# Reading a minibinder interface, one variant at a time

The target is a VRR-NUC domain-containing protein, named for a nuclease fold. The site is a largely hydrophobic patch of beta sheet, bordered by loops and the end of a helix.

Target sequence: MNESRIERRLVDGVKKLGGMCLKFVSPGTPGVPDRLIITPTGRIIFAELKTETGRLAKIQRYTIGEMQKRGADVRVVKGIDEVMRLLAEIEGGGGQ

Starting minibinder, 88 residues: DNIIVADNQIQIYLNLIKIGLRTMLKNLKKKKIKSKKFKKKVKKVFKLIYMIENEVKDPKEKTKIFVEAAVLYAKALADYLKKMKAAQ

Here is the predicted structure of the unmutated complex.
């Protein structure tokens, strides 16, 4: 499954749960994750989407690491199975 | 569950937004692309950031204002990307 279909599944799933899944780019900061998720409870999760075999570029690995070190919730989500697990986590944390 | 983002987490997000906005403004200036609507969004996002950093103490209110800023930033980003693509 290509990255665009995986992204669509995440975006639609988050929206169905009552959250927002915004495209996020910080021009001037390379390697920032593609998606900013705001859950129905207001929790903020950055998500970098990859296919099952996709690899993080060196700059993505660095930037994600720096964000995580500073307490940001950053997830690398590889393929549909991991998307579904993240959606289940968001649904469980949503108070139901 | 309270809608709370920790202060250190929110500052990371604010810094990424600030850098992004400054870079978008610089790139549009370089290409001589003017948009009053874009600049208005940028000013509003910076005002919301200022409130989070300097005025609001309540973490729940900070999170609410951040969500507003993040949504407006996403709209500004979409507008910027469209303008940059059109300019080639």
């Amino acid at each position: 499954m290509n990255e665009s279909r995986i992204e669509r599944r995440l975006v639609d799933g988050v929206k169905k749960l009552g959250g927002m899944c915004l495209k996020f780019v910080s021009p001037g900061t390379p390697g920032v994750p593609d998606r900013l998720i705001i859950t129905p409870t207001g929790r903020i999760i950055f998500a970098e989407l990859k296919t099952e075999t996709g690899r993080l570029a060196k700059i993505q690995r660095y930037t994600i690491g720096e964000m995580q070190k500073r307490g940001a919730d950053v997830r690398v989500v590889k393929g549909i199975d991991e998307v579904m697990r993240l959606l289940a986590e968001i649904e469980g944390g949503g108070g139901q | 569950d309270n809608i709370i983002v920790a202060d250190n987490q929110i500052q990371i997000y604010l810094n990424l937004i600030k850098i992004g906005l400054r870079t978008m403004l610089k790139n549009l200036k370089k290409k001589k692309i003017k948009s009053k609507k874009f600049k208005k969004k940028v000013k509003k996002v910076f005002k919301l950031i200022y409130m989070i950093e300097n005025e609001v103490k309540d973490p729940k209110e900070k999170t609410k204002i951040f969500v507003e800023a993040a949504v407006l930033y996403a709209k500004a980003l979409a507008d910027y990307l469209k303008k940059m693509k059109a300019a080639q």

The binder's first and third helices cover target Leu22, Phe24, Ile44 and Phe46, reaching the target's Pro27 loop on one side and its Arg70 on another. The binder's N-terminal loop lies beside target Thr41. All structures and binding outcomes here come from computation rather than experiment. Each variant is made from the working design, the best one so far, and compared with it.

## 1. I3P/G20S

I3P/G20S is predicted to make the binder less potent than the starting design. Binder Ile3 rests against target Thr41, while binder Gly20 grazes target Ser26 and Pro27. Proline may constrain the loop, or serine may crowd a close approach, but the variant has no reliable pose and the two effects cannot be separated.

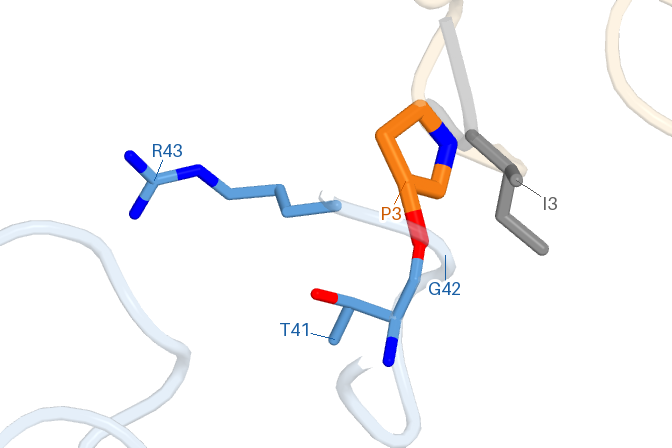
I3P beside target Thr41, Gly42 and Arg43, with the old side chain in gray, the new one in orange and target residues in blue. Here and below, any dashes link polar atoms that lie close in one sampled model; the description keeps to bonds found in a majority of the models.

## 2. M24R

The prediction for M24R is a large setback. Met24, in the binder's first helix, lies against target Pro27, and with arginine the model cannot place the binder confidently. A proline ring offers nothing to balance a positive charge, which may explain the preference for methionine.

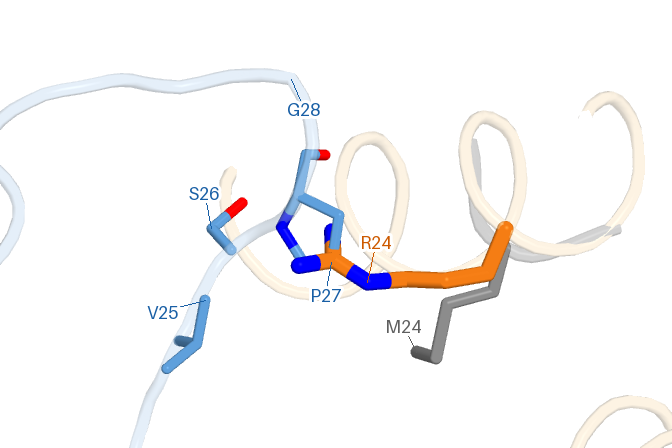
M24R laid onto the earlier design's pose, near target Val25, Ser26, Pro27 and Gly28.

## 3. N8W

Per the model, N8W probably lowers affinity. Asn8, in the binder's first helix, hydrogen-bonds to the backbone of target Arg70. The variant has no dependable pose, but the bulky indole is plausibly a poor substitute for a small amide at this polar contact.

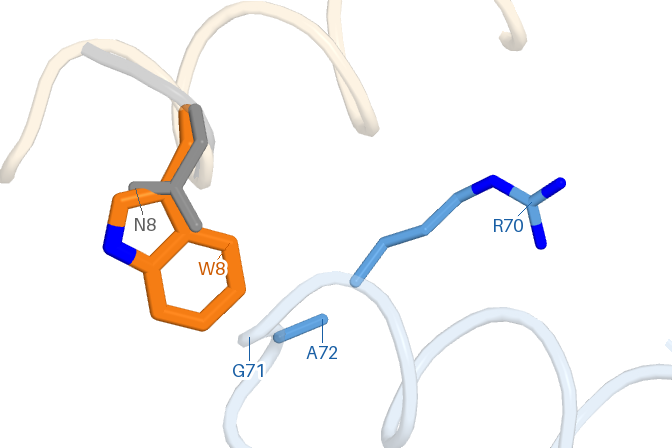
N8W laid onto the earlier design's pose, near target Arg70, Gly71 and Ala72.

## 4. V71I

Carrying V71I, the binder is expected to bind about as well as the working design. Both side chains reach from the third helix to target Met20. The extra carbon finds no new partner, and valine stays.

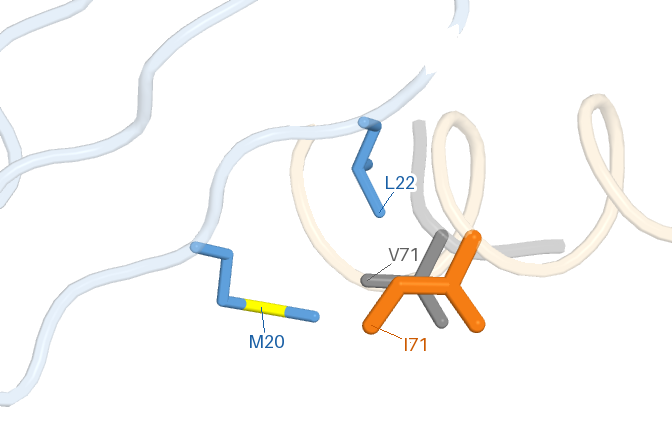
V71I beside target Met20 and Leu22.

## 5. T23I

With T23I, the binder is predicted to hold the target less strongly. Thr23, in its first helix, sits against target Pro27 and Gly28 and hydrogen-bonds to the Pro27 backbone. Isoleucine leaves the pose uncertain, perhaps because a larger, wholly nonpolar group suits this stretch of backbone poorly.

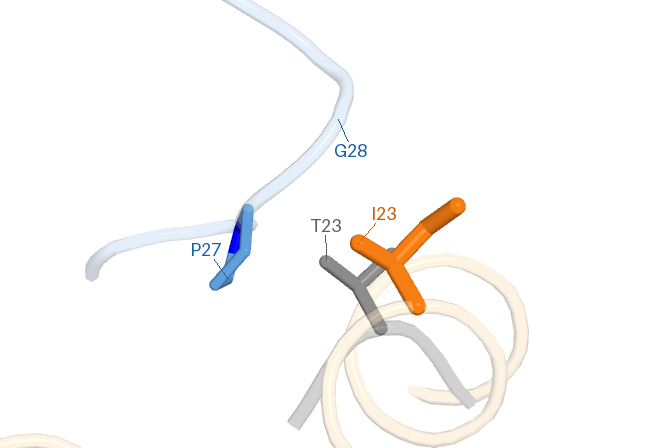
T23I beside target Pro27 and Gly28.

## 6. I12D/L16W

I12D/L16W may render the binder less potent, according to the model. In the first helix, Ile12 contacts target Arg70 and Ala72. Binder Leu16 nestles among target Phe24, Ser26, Thr29, Val32, Phe46 and Met67, and its backbone hydrogen-bonds to Ser26.

No trustworthy pose emerges for the variant. Aspartate could bury a charge and tryptophan could overfill the pocket, so either or both may be responsible.

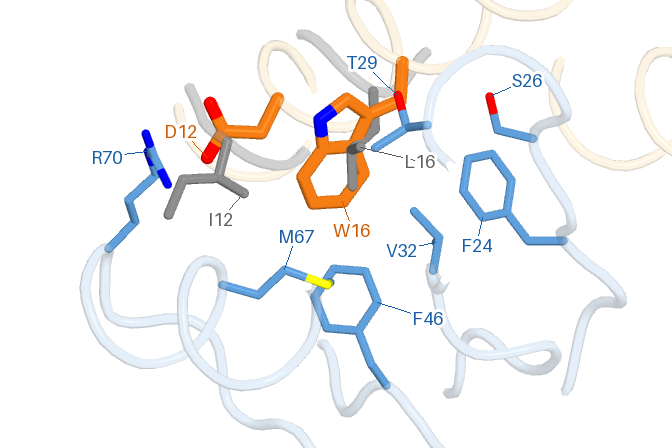
I12D/L16W with target residues including Phe24, Val32, Phe46, Met67 and Arg70.

## 7. D1Q

D1Q comes out as a neutral change in predicted binding. The binder's first residue makes no lasting target contact as either aspartate or glutamine, so its charge seems to matter little. The starting sequence remains the working design.

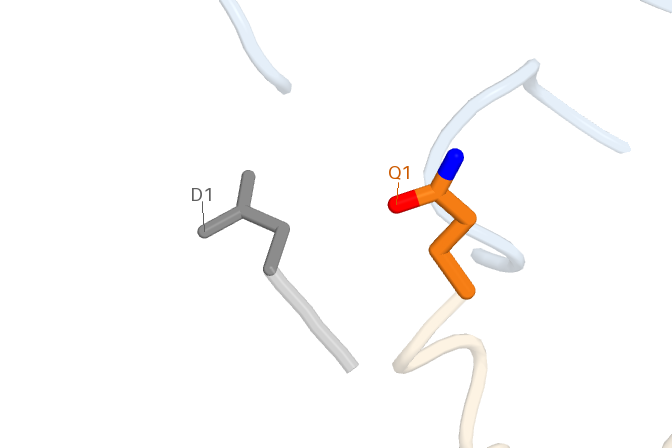
D1Q with the old binder laid onto the new pose and no target residue close enough to draw.

## 8. V5L

The model suggests that V5L reduces affinity. Val5, in the binder's N-terminal loop, leans on target Ile44, whereas the leucine variant cannot be placed reliably. Both residues are hydrophobic, so leucine's greater length or different branching is the likelier problem.

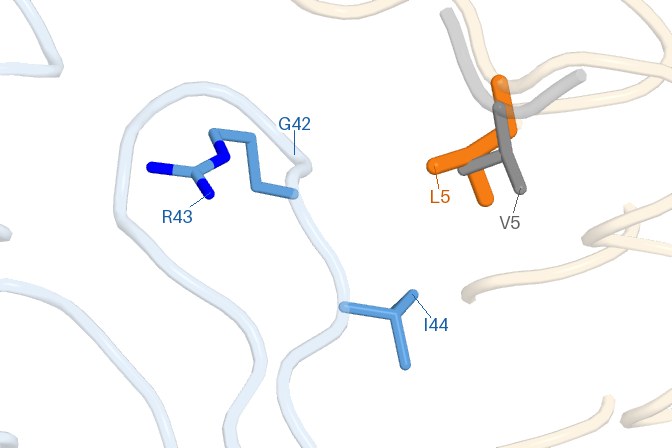
V5L beside target Gly42, Arg43 and Ile44.

## 9. L77G

Carrying L77G, the design is predicted to be a far stronger binder. Leu77, in the third helix, contacts target Phe24, Val25 and Pro27, while glycine only brushes Val25.

The gains appear nearby: binder Met24 and Tyr73 now pack against target Val25, and binder Tyr80 meets target Pro27. In exchange, binder Leu16 loses its packing and hydrogen bond with target Ser26, and binder Thr23 loses its hydrogen bond to target Pro27. One reading is that leucine acts as a wedge, and removing it lets its neighbors settle around the target loop. This variant becomes the working design.

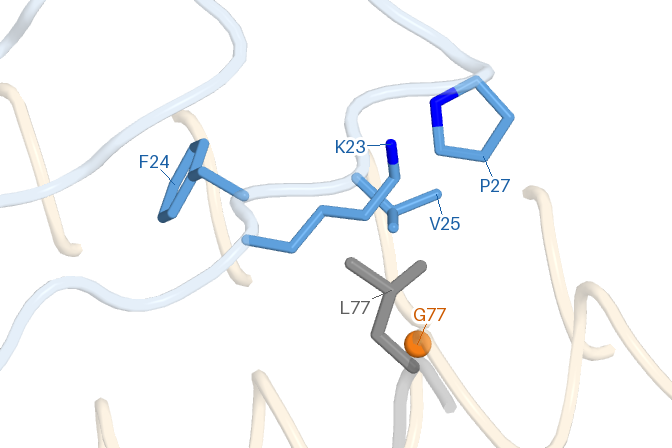
L77G beside target Lys23, Phe24, Val25 and Pro27.

## 10. L16T

If the binder takes on L16T, it is expected to bind far less strongly. In the working design, Leu16 touches target Phe24, Thr29 and Val32, but threonine reaches only Phe24. The shorter, more polar side chain probably leaves this largely hydrophobic pocket underfilled.

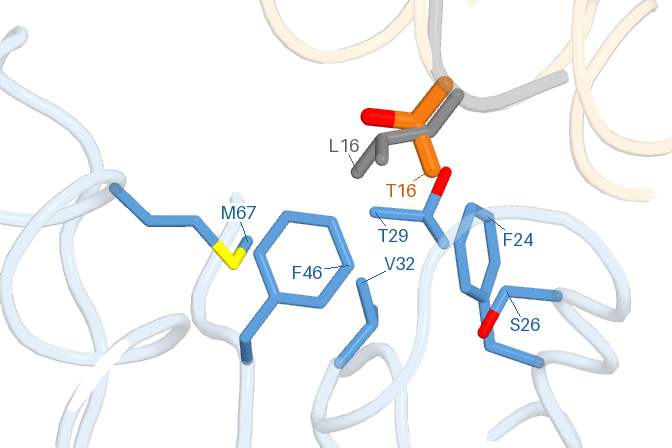
L16T among target Phe24, Ser26, Thr29, Val32, Phe46 and Met67.

## 11. N2Q/I3Y

N2Q/I3Y is predicted to make the binder more potent. In the working design, neither loop residue holds a steady contact with the target. The new Gln2 hydrogen-bonds to the backbone of target Thr41. Binder Tyr3 lies across target Thr41, Gly42 and Arg43 and adds a backbone-to-backbone hydrogen bond with Thr41.

Together they appear to fasten a loose end of the binder, though their separate shares are unknown. Both mutations are carried forward.

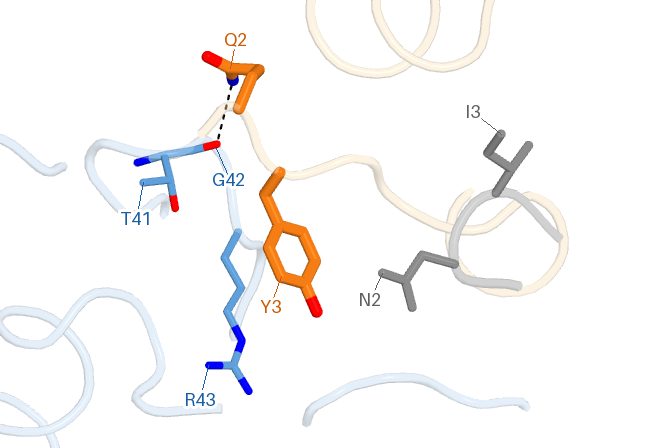
N2Q/I3Y near target Thr41, Gly42 and Arg43, with the old binder laid onto the new pose.

## 12. Y80F

The computed result for Y80F is essentially neutral. In this comparison Tyr80, in the third helix, only skims target Val25 and Pro27. Phenylalanine sits more firmly on Pro27, but binder Leu81 loses contact with target Lys23. The changes may offset each other, and tyrosine stays.

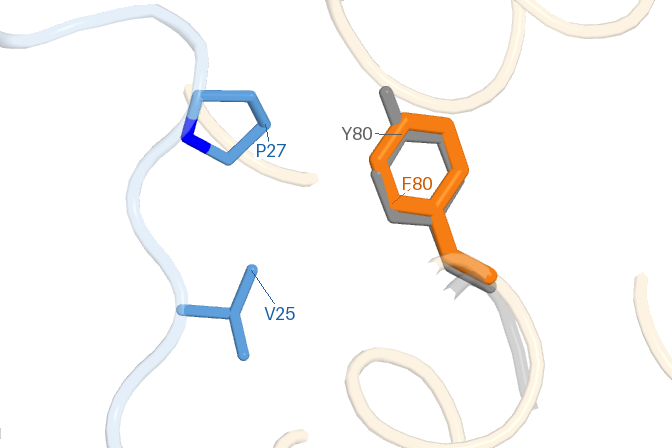
Y80F beside target Val25 and Pro27.

## 13. D1P

Per the model, D1P probably leaves affinity about where it is. Aspartate and proline each make only glancing contact with target Thr41. As with glutamine, the tip of the binder seems indifferent to the change, which is not kept.

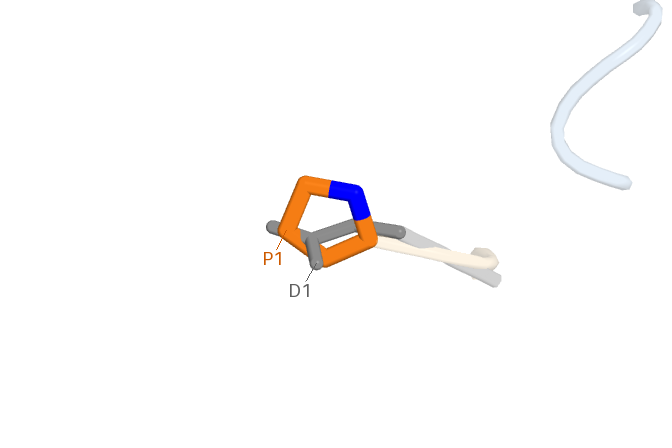
D1P, with no target residue close enough to draw.

## 14. T23Y

With T23Y, the design is modelled as a weaker binder. Tyrosine keeps threonine's contacts with target Pro27 and Gly28, but binder Leu16 loses a contact with target Met67. The large ring may nudge the first helix enough to disturb packing two turns away.

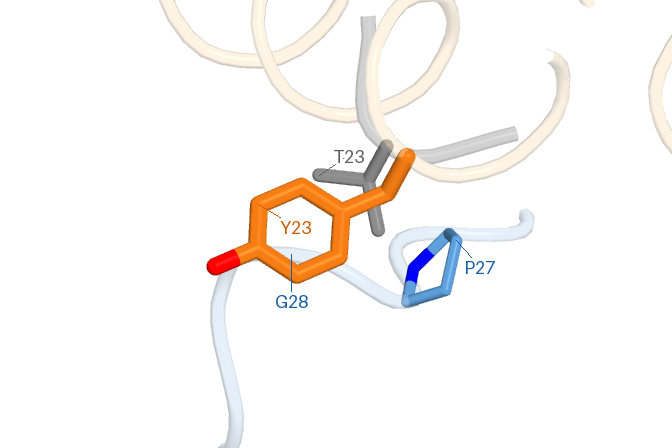
T23Y beside target Pro27 and Gly28.

## 15. Q2T

Given Q2T, the binder is expected to bind about as strongly as before. Binder Gln2 hydrogen-bonds to the backbone of target Thr41, which threonine scarcely reaches. That bond seems dispensable, hinting that Tyr3 supplies much of the gain from N2Q/I3Y. Glutamine is retained.

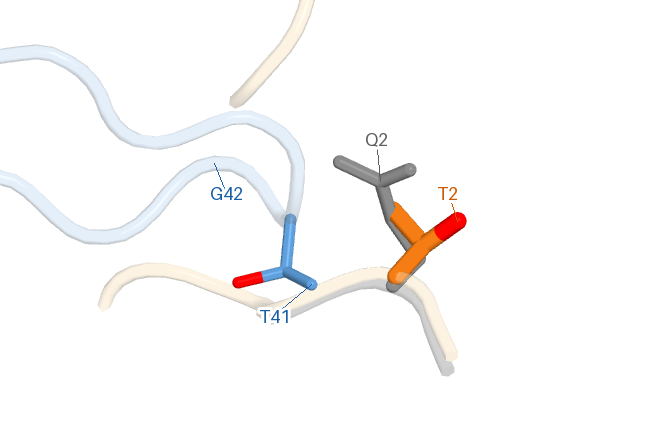
Q2T beside target Thr41 and Gly42.

## 16. Y13V

Y13V may render the binder more potent, the model predicts. Tyr13, in the first helix, contacts target Ile44, Phe46 and Ala72. Valine keeps Phe46 and trades the others for target Phe24 and Leu36.

The binder's loop adjusts too, with Tyr3 gaining target Ile38 and Val5 gaining target Gly42 and Ile44. Tyr3 gives up its backbone hydrogen bond with target Thr41 and its contact with target Arg43, while binder Asn8 loses its bond to target Arg70. A compact side chain may seat the binder better on the hydrophobic sheet, outweighing those losses. Y13V joins the working design.

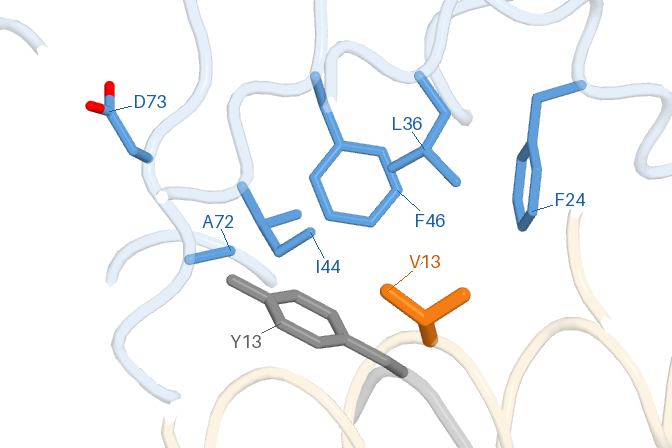
Y13V among target Phe24, Leu36, Ile44, Phe46, Ala72 and Asp73.

## 17. T23Q

For T23Q, the prediction is a neutral change. Glutamine preserves the contacts with target Pro27 and Gly28, and binder Tyr80 gains one with target Val25. A flexible polar side chain seems acceptable where isoleucine and tyrosine are disfavored, but it brings no clear advantage, so threonine stays.

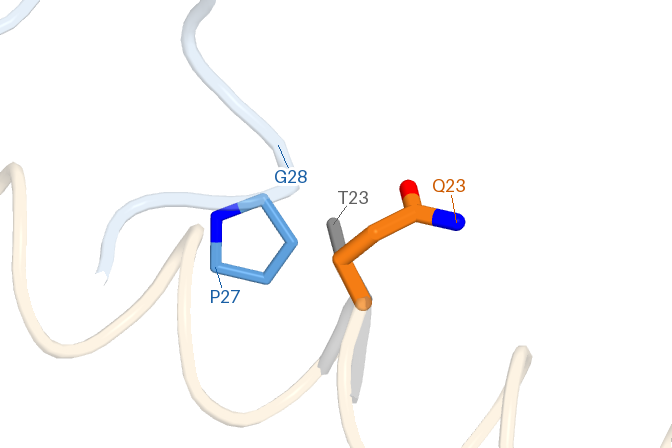
T23Q beside target Pro27 and Gly28.

## What this target wants from a binder

The best design overall carries N2Q/I3Y/Y13V/L77G. It ranks far above the start in the predictions, and its interface is modelled with confidence.

Final sequence: DQYIVADNQIQIVLNLIKIGLRTMLKNLKKKKIKSKKFKKKVKKVFKLIYMIENEVKDPKEKTKIFVEAAVLYAKAGADYLKKMKAAQ

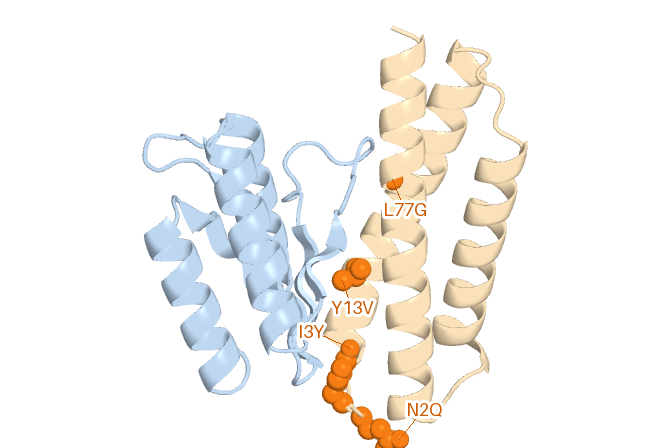
The final complex, with the target in pale blue, the binder in pale orange and side chains that differ from the start as orange spheres.

The predictions favor a closely fitted hydrophobic center. On the binder's first helix, Ile12, Val13, Leu16 and Ile17 together cover target Phe24 and Phe46. Position 13 does better with valine than tyrosine, while position 16 appears to need leucine's nonpolar reach. Nearby, binder Gln9 hydrogen-bonds to the backbone of target Gly71, though no variant tests that bond.

At the target's Val25 and Pro27, the model favors leaving room. Glycine at binder position 77 goes with Met24, Tyr73, Tyr80 and Leu81 gathering around that loop, and a polar threonine or glutamine suits binder position 23. At the target's Thr41 edge, the favored binder loop has an aromatic Tyr3 and a compact Val5. Binder positions 1, 2, 71 and 80 tolerate the substitutions tried.

The predictions argue against arginine at binder position 24, threonine at 16, tryptophan at 8, leucine at 5, and isoleucine or tyrosine at 23. I3P/G20S and I12D/L16W are disfavored as pairs. Across the site, the model seems to reward side chains that fill their own space while letting their neighbors reach the target.